# Nanobody mutations against a putative Paracoccaceae kinase

Target, a putative kinase from Paracoccaceae (possibly one domain of it): MIDWTQVDEMKLEMGTGFNEVVSMFLDEVGEVIARLESGADPETLGADLHFLKGATLNLGFSDFADMCESGERLVQQDRGDAVDIDALLVCYRASREVFCARLALNAA

Starting nanobody, numbered sequentially along the chain: DVQLVESGGGLVQPGGSLRLSCAYSGSILLIKRMDWYRQAPGKERELVAGIEIGTGTEADSTNYADSVKGRFTISRDSAKNTVYLQMNSLKPEDTAVYYCNANLSYGYWSRDYWGQGTQVTVSS

Computed backbone of the complex, before any changes:
Amino acid sequence: MIDWTQVDEMKLEMGTGFNEVVSMFLDEVGEVIARLESGADPETLGADLHFLKGATLNLGFSDFADMCESGERLVQQDRGDAVDIDALLVCYRASREVFCARLALNAA
Amino acid sequence: DVQLVESGGGLVQPGGSLRLSCAYSGSILLIKRMDWYRQAPGKERELVAGIEIGTGTEADSTNYADSVKGRFTISRDSAKNTVYLQMNSLKPEDTAVYYCNANLSYGYWSRDYWGQGTQVTVSS
């Protein structure tokens, strides 16, 4: 679900800026997720999936990023209506919960 | 969450000077490049000046549109998360809305952010 090696690499590269960068990525991703929750727009879905893939790979959300890539491929094939938005949202929420719980335990 | 806020625009006579500021929120570690663009009425948005943020031992790299070389200077204050555009010897053709743009990237992700713009009017 989470690639913790990727998370550790980002922490090493960002140093004291790690929490700020993570917060920025979670905020940016959360804005796109909120738009998908309100209803996917066929005109922006491909760009949204591409954005989510890149941002969540940096956070180590490997399962979710794989779903975004698969969805992006469907949009590229004119099959955007086949993208399972509900499954994406379920995976995102599970991934975010695990990610945030681990970081909070490390902060305690 | 990343925000760019331009300031310093206004009305100035030909030959005058203005200094634009662009304050940004967010991690400076992700900012690869900051640019100033402008858009005059009825024209396309054009690049005015840019600064590529240097890493390690590399100094920042700057570039300018031909129409502003020698009159405009882009600079940054890394301690204040601010990029400046010093505009000297202003001409009526410099009248435009000036926009700050930041390019952020890390790993698999890249994004451009834009400010809302600040008006510069050069008129006698």

All structures and binding outcomes here are computed predictions rather than measurements.

## Leu30Ala

How does Leu30Ala compare in predicted affinity with the incumbent, the best design so far and initially the starting nanobody?

It falls far short. The binder's Leu30, in CDR1, rests against the target's Met14, Val21 and Met24. Alanine is probably too small to cover this hydrophobic patch, and no reliable pose emerges.

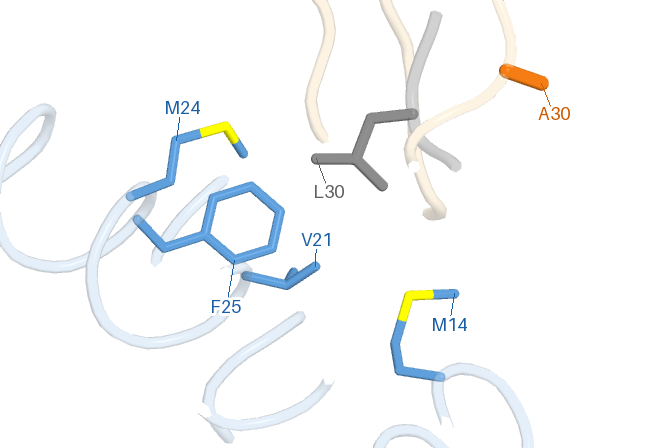
Leu30Ala near target Met14, Val21 and Met24, with the old side chain gray, the new one orange and target residues blue. Here and below, any dashes link polar atoms that lie close in one sampled model; the text goes by what most predictions agree on, which may be fewer bonds.

## Leu29Phe, Tyr106Asp and Tyr113Ile

What is the predicted binding consequence of these mutations?

Greatly reduced binding. CDR1's Leu29 touches target Met14, while CDR3's Tyr106 and Tyr113 hydrogen-bond to target Glu13 and Glu28, respectively. Aspartate could repel Glu13, and isoleucine cannot keep the bond to Glu28, but the pose is uncertain and no single mutation can be blamed.

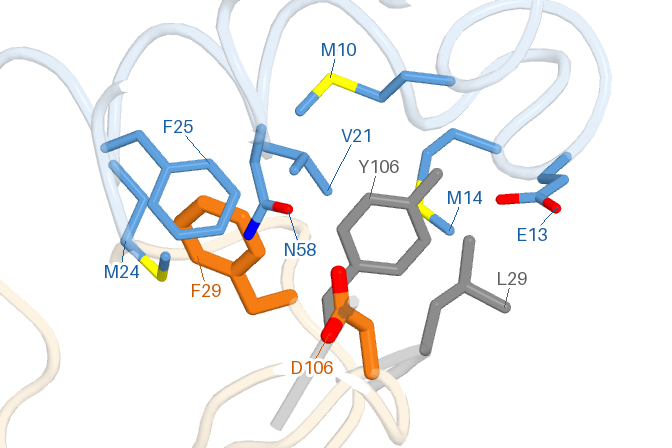
Tyr106Asp and Leu29Phe laid onto the incumbent's pose, near target Glu13 and Met14.

## Gly26Ile, Leu29Asp and Tyr108Ile

Is predicted binding preserved in this variant?

No, it drops sharply, with no dependable pose. CDR1's Gly26 only grazes target Glu20, whereas CDR3's Tyr108 lies against target Gly54 and Leu57. Losing that ring may hurt, as may replacing Leu29 with a charge beside target Met14.

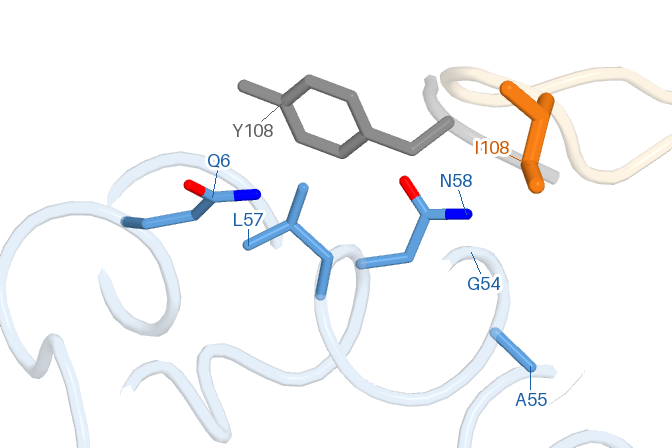
Tyr108Ile near target Gly54, Leu57 and Asn58.

## Ser27Lys

If Ser27Lys were the only difference from the incumbent, would predicted binding remain the same?

No, it would decrease. CDR1's Ser27 touches target Glu20 and hydrogen-bonds to it through the backbone. Lysine might seem a natural partner for glutamate, but its placement is uncertain. Perhaps a long, charged side chain fits poorly beside the target's hydrophobic Val21 and Met24.

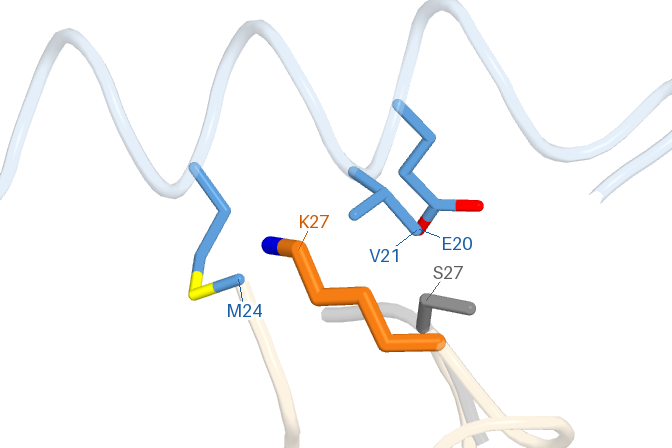
Ser27Lys near target Glu20, Val21 and Met24.

## Tyr106His

Relative to the incumbent, would Tyr106His be expected to raise or lower binding?

Neither, most likely, so the incumbent stays. Tyr106 contacts target Met10, Glu13, Met14, Phe25 and Asn58. Histidine keeps the hydrogen bond to Glu13, the backbone bond to Asn58 and the packing against Met14 and Asn58, which apparently suffice. Contacts with Met10 and Phe25 disappear, as does binder Tyr108's backbone bond to Asn58.

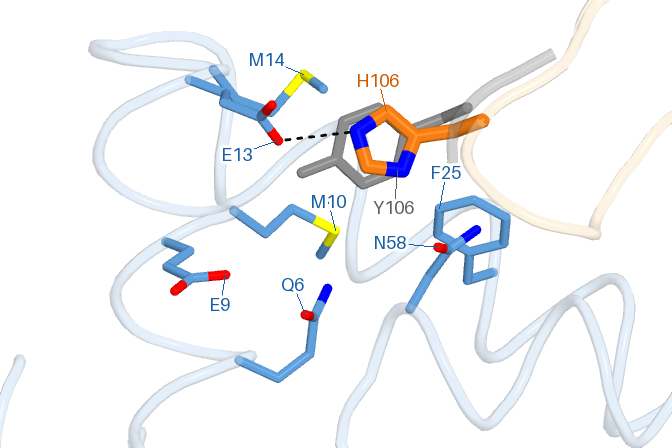
Tyr106His near target Met10, Glu13, Met14, Phe25 and Asn58.

## Leu29Asp, Tyr108Leu and Trp109Phe

How does this variant compare with the incumbent in predicted affinity?

It falls well short and has no trustworthy pose. CDR3's Trp109 spans target Met24, Phe25, Phe51, Gly54 and Ala55, a surface phenylalanine may underfill. However, the new charge at binder position 29 or the lost ring at 108 could also be responsible.

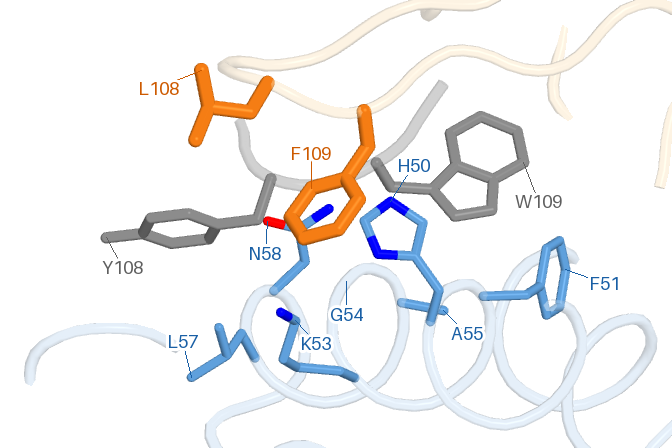
Trp109Phe and Tyr108Leu laid onto the incumbent's pose, near target Phe51, Gly54 and Leu57.

## Tyr106Thr

What does Tyr106Thr do to predicted binding?

It weakens it greatly, leaving the pose unresolved. Threonine has a hydroxyl but is probably too short to bond with target Glu13 while covering Met14. The tolerance for histidine suggests that this position favors a ring with a hydrogen-bond donor.

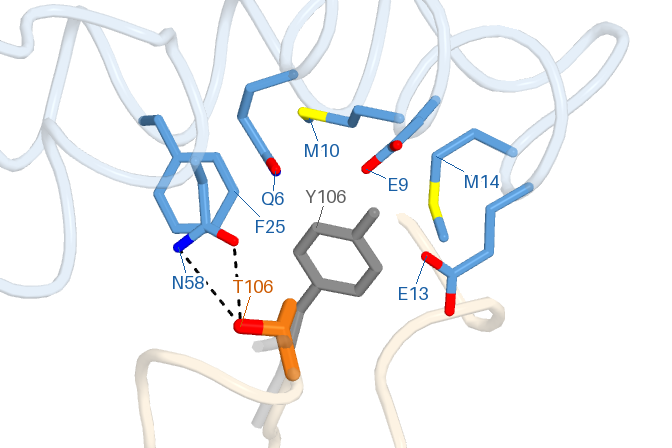
Tyr106Thr near target Met10, Glu13, Met14 and Asn58.

## Tyr108Phe

Is predicted binding preserved in the Tyr108Phe variant?

Yes, essentially preserved, though without a gain the incumbent stays. Like tyrosine, phenylalanine lies against target Gly54 and Leu57 and makes a backbone hydrogen bond to Asn58. The hydroxyl therefore appears dispensable.

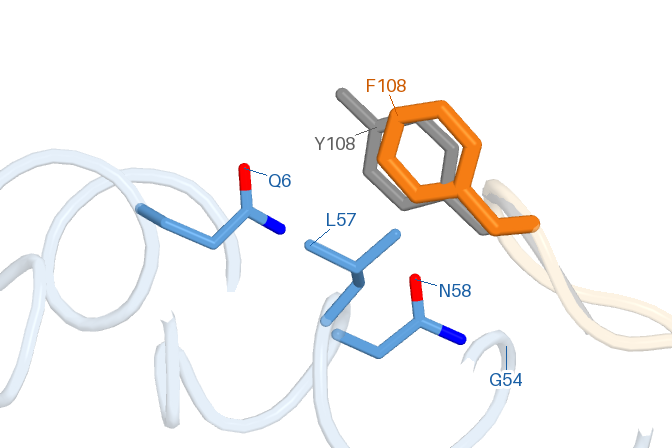
Tyr108Phe near target Gly54, Leu57 and Asn58.

## Ser27Lys, Leu29Phe and Leu30Tyr

If only these mutations separated a variant from the incumbent, would predicted binding remain the same?

No, it would decrease greatly, with no clear pose. Ser27Lys is already unfavorable alone. The steeper loss here suggests that one or both new rings crowd the patch around target Met14, Val21 and Met24, where the leucines fit.

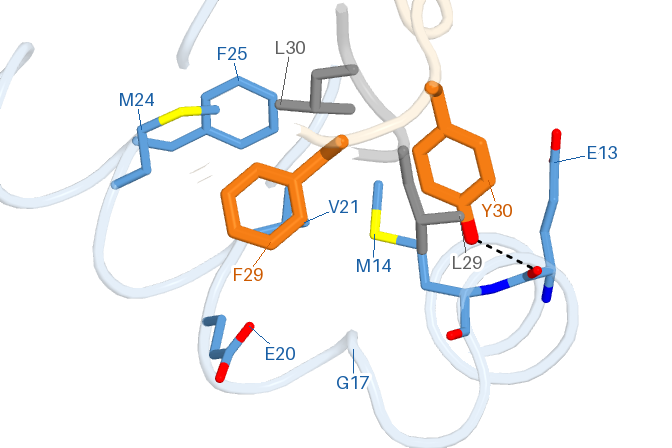
Leu30Tyr and Leu29Phe near target Met14, Val21 and Met24.

## Arg111Gly

Would Arg111Gly be expected to raise or lower binding relative to the incumbent?

Lower it, most likely by a lot. CDR3's Arg111 forms a salt bridge with target Glu28, and the variant has no reliable pose. Glycine removes bulk and loosens the backbone as well as deleting the charge, so the salt bridge need not be the explanation.

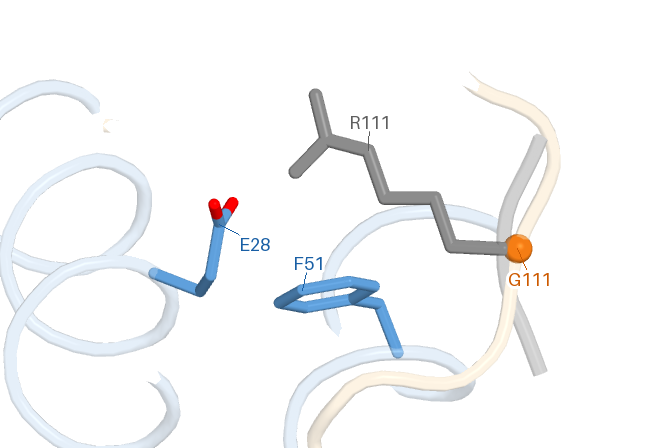
Arg111Gly laid onto the incumbent's pose, near target Glu28 and Phe51.

## Leu30Glu

How does Leu30Glu compare with the incumbent in predicted affinity?

It falls far below, and its pose is uncertain. Glutamate would bring a charge against target Met14, Val21 and Met24, which cannot compensate for the water it sheds. Together with the alanine result, this suggests that position 30 needs hydrophobic bulk.

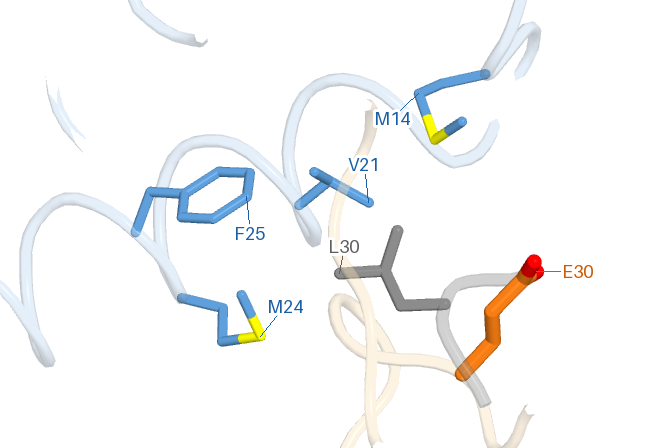
Leu30Glu laid onto the incumbent's pose, near target Met14, Val21 and Met24.

## Leu29His, Tyr108Phe and Tyr113Asp

What is the predicted effect of these mutations on binding?

Reduced binding, without a dependable pose. Tyr108Phe is neutral alone, so suspicion falls on the others. Histidine makes binder position 29 more polar beside target Met14, while aspartate replaces Tyr113's hydrogen bond to target Glu28 with possible repulsion.

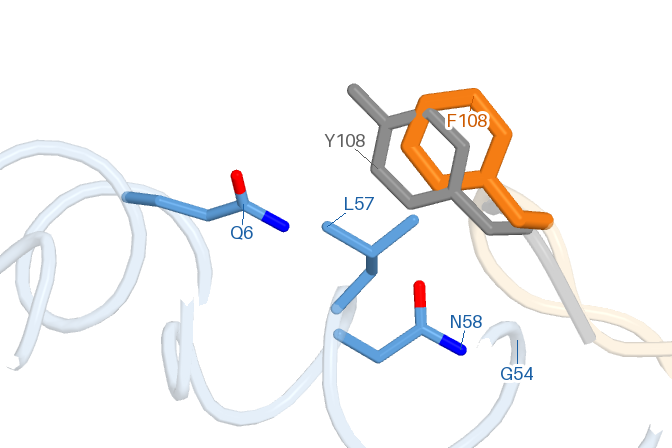
Tyr108Phe near target Gly54, Leu57 and Asn58.

## Tyr106Lys, Gly107Asp and Arg111Ile

Is predicted binding preserved with these CDR3 mutations?

No, it is much reduced, and no pose is convincing. The binder loses the Tyr106 ring and Arg111's salt bridge to target Glu28. Gly107, which only brushes target Asn58, becomes an acid near target Glu9 and Glu13. Any of these changes could contribute.

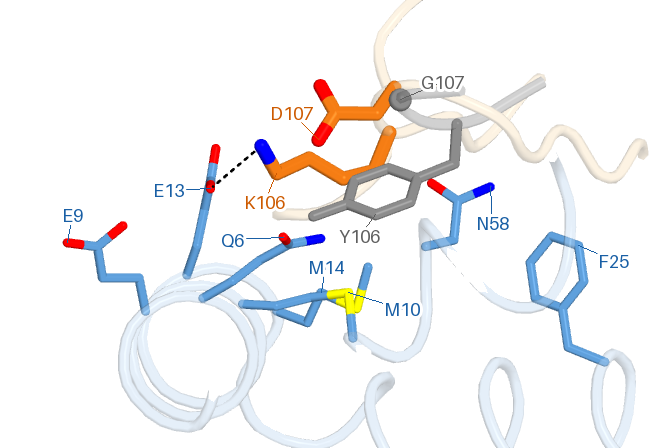
Tyr106Lys and Gly107Asp near target Glu9, Glu13, Met14 and Asn58.

## Ser27Pro

If Ser27Pro were the only difference from the incumbent, would predicted binding remain the same?

No, it would increase, and this variant becomes the incumbent. Proline gives up serine's backbone hydrogen bond to target Glu20 but still touches that residue and now also reaches Val21 and Met24. Its compact, nonpolar ring probably suits this patch better than serine or lysine, and may stiffen CDR1.

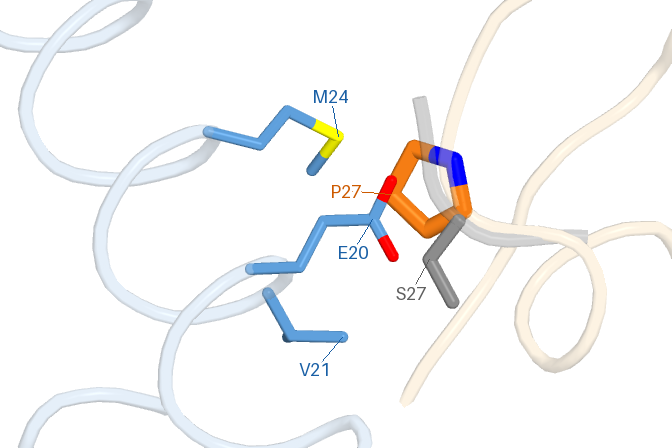
Ser27Pro near target Glu20, Val21 and Met24.

## Arg111His

Relative to the incumbent, now carrying Pro27, would Arg111His be expected to raise or lower binding?

Raise it, most likely, so it is carried forward too. The salt bridge to target Glu28 gives way to packing against target Phe51. Elsewhere, binder Val2 gains a backbone hydrogen bond to Glu28, and binder Leu30 loses contact with target Met14. The salt bridge thus seems replaceable, with histidine supplying a ring contact that glycine cannot.

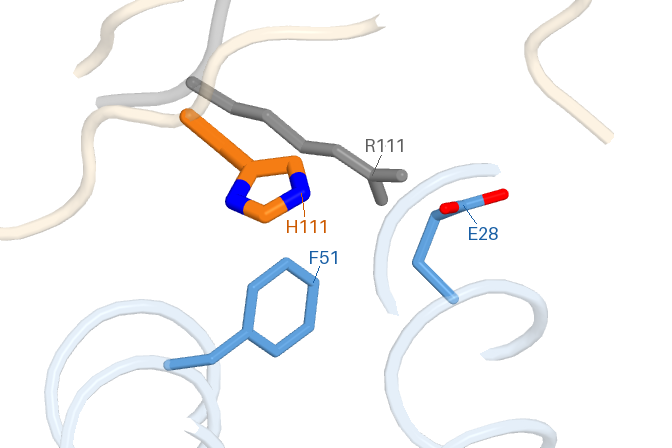
Arg111His near target Glu28 and Phe51.

## Gly26Leu, Glu58Tyr and Gly107Lys

How does this variant compare in predicted affinity with the incumbent carrying Pro27 and His111?

It outperforms the incumbent, and all three mutations are kept. Lys107 forms salt bridges with target Glu9 and Glu13, where glycine merely brushed target Asn58. Leu26, like glycine, only grazes target Glu20, and binder position 58, in CDR2, makes no consistent contact before or after. Binder Tyr108 gains packing against target Asn58, while binder Val2 loses its contacts with target Met24 and Glu28. The salt bridges are a plausible source of the gain, but no variant isolates them.

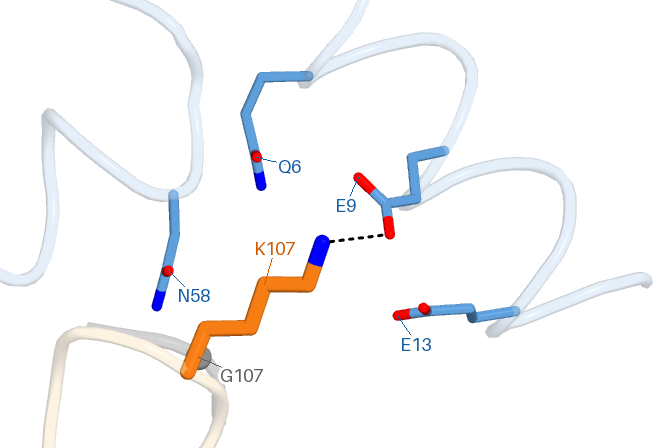
Gly107Lys near target Glu9, Glu13 and Asn58.

## The resulting design and what the target favors

The best design overall carries Gly26Leu, Ser27Pro, Glu58Tyr, Gly107Lys and Arg111His: DVQLVESGGGLVQPGGSLRLSCAYSLPILLIKRMDWYRQAPGKERELVAGIEIGTGTYADSTNYADSVKGRFTISRDSAKNTVYLQMNSLKPEDTAVYYCNANLSYKYWSHDYWGQGTQVTVSS

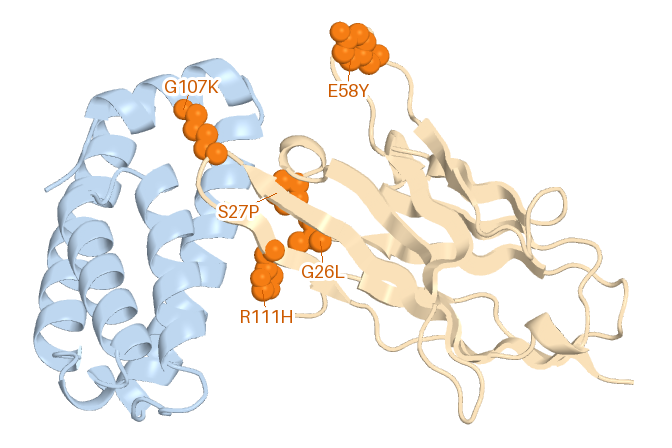
The whole final complex, with the target pale blue, the binder pale orange and side chains that differ from the start as orange spheres.

This design is predicted to bind far better than the starting nanobody, with a confidently modelled interface in which CDR1 and CDR3 cover a hydrophobic, helical surface edged with glutamates.

In CDR1, the predictions favor compact proline at 27 and leucine at 30, both against target Val21 and Met24. Leucine at 29 covers target Met14, though its replacements appear only in combinations.

In CDR3, they favor a hydrogen-bonding ring at 106 for target Glu13 and Met14, tyrosine or phenylalanine at 108 over target Gly54 and Leu57, and histidine at 111 against target Phe51. The best design also has Trp109 across the hydrophobic center, Tyr113 bonded to target Glu28, and Lys107 paired with target Glu9 and Glu13, although none is tested alone.

The predictions argue against shrinking positions 30, 106 or 111 to very small side chains, and against glutamate at 30 or lysine at 27. Less certainly, they disfavor extra bulk at 29 and 30, and acidic side chains facing the target's glutamates.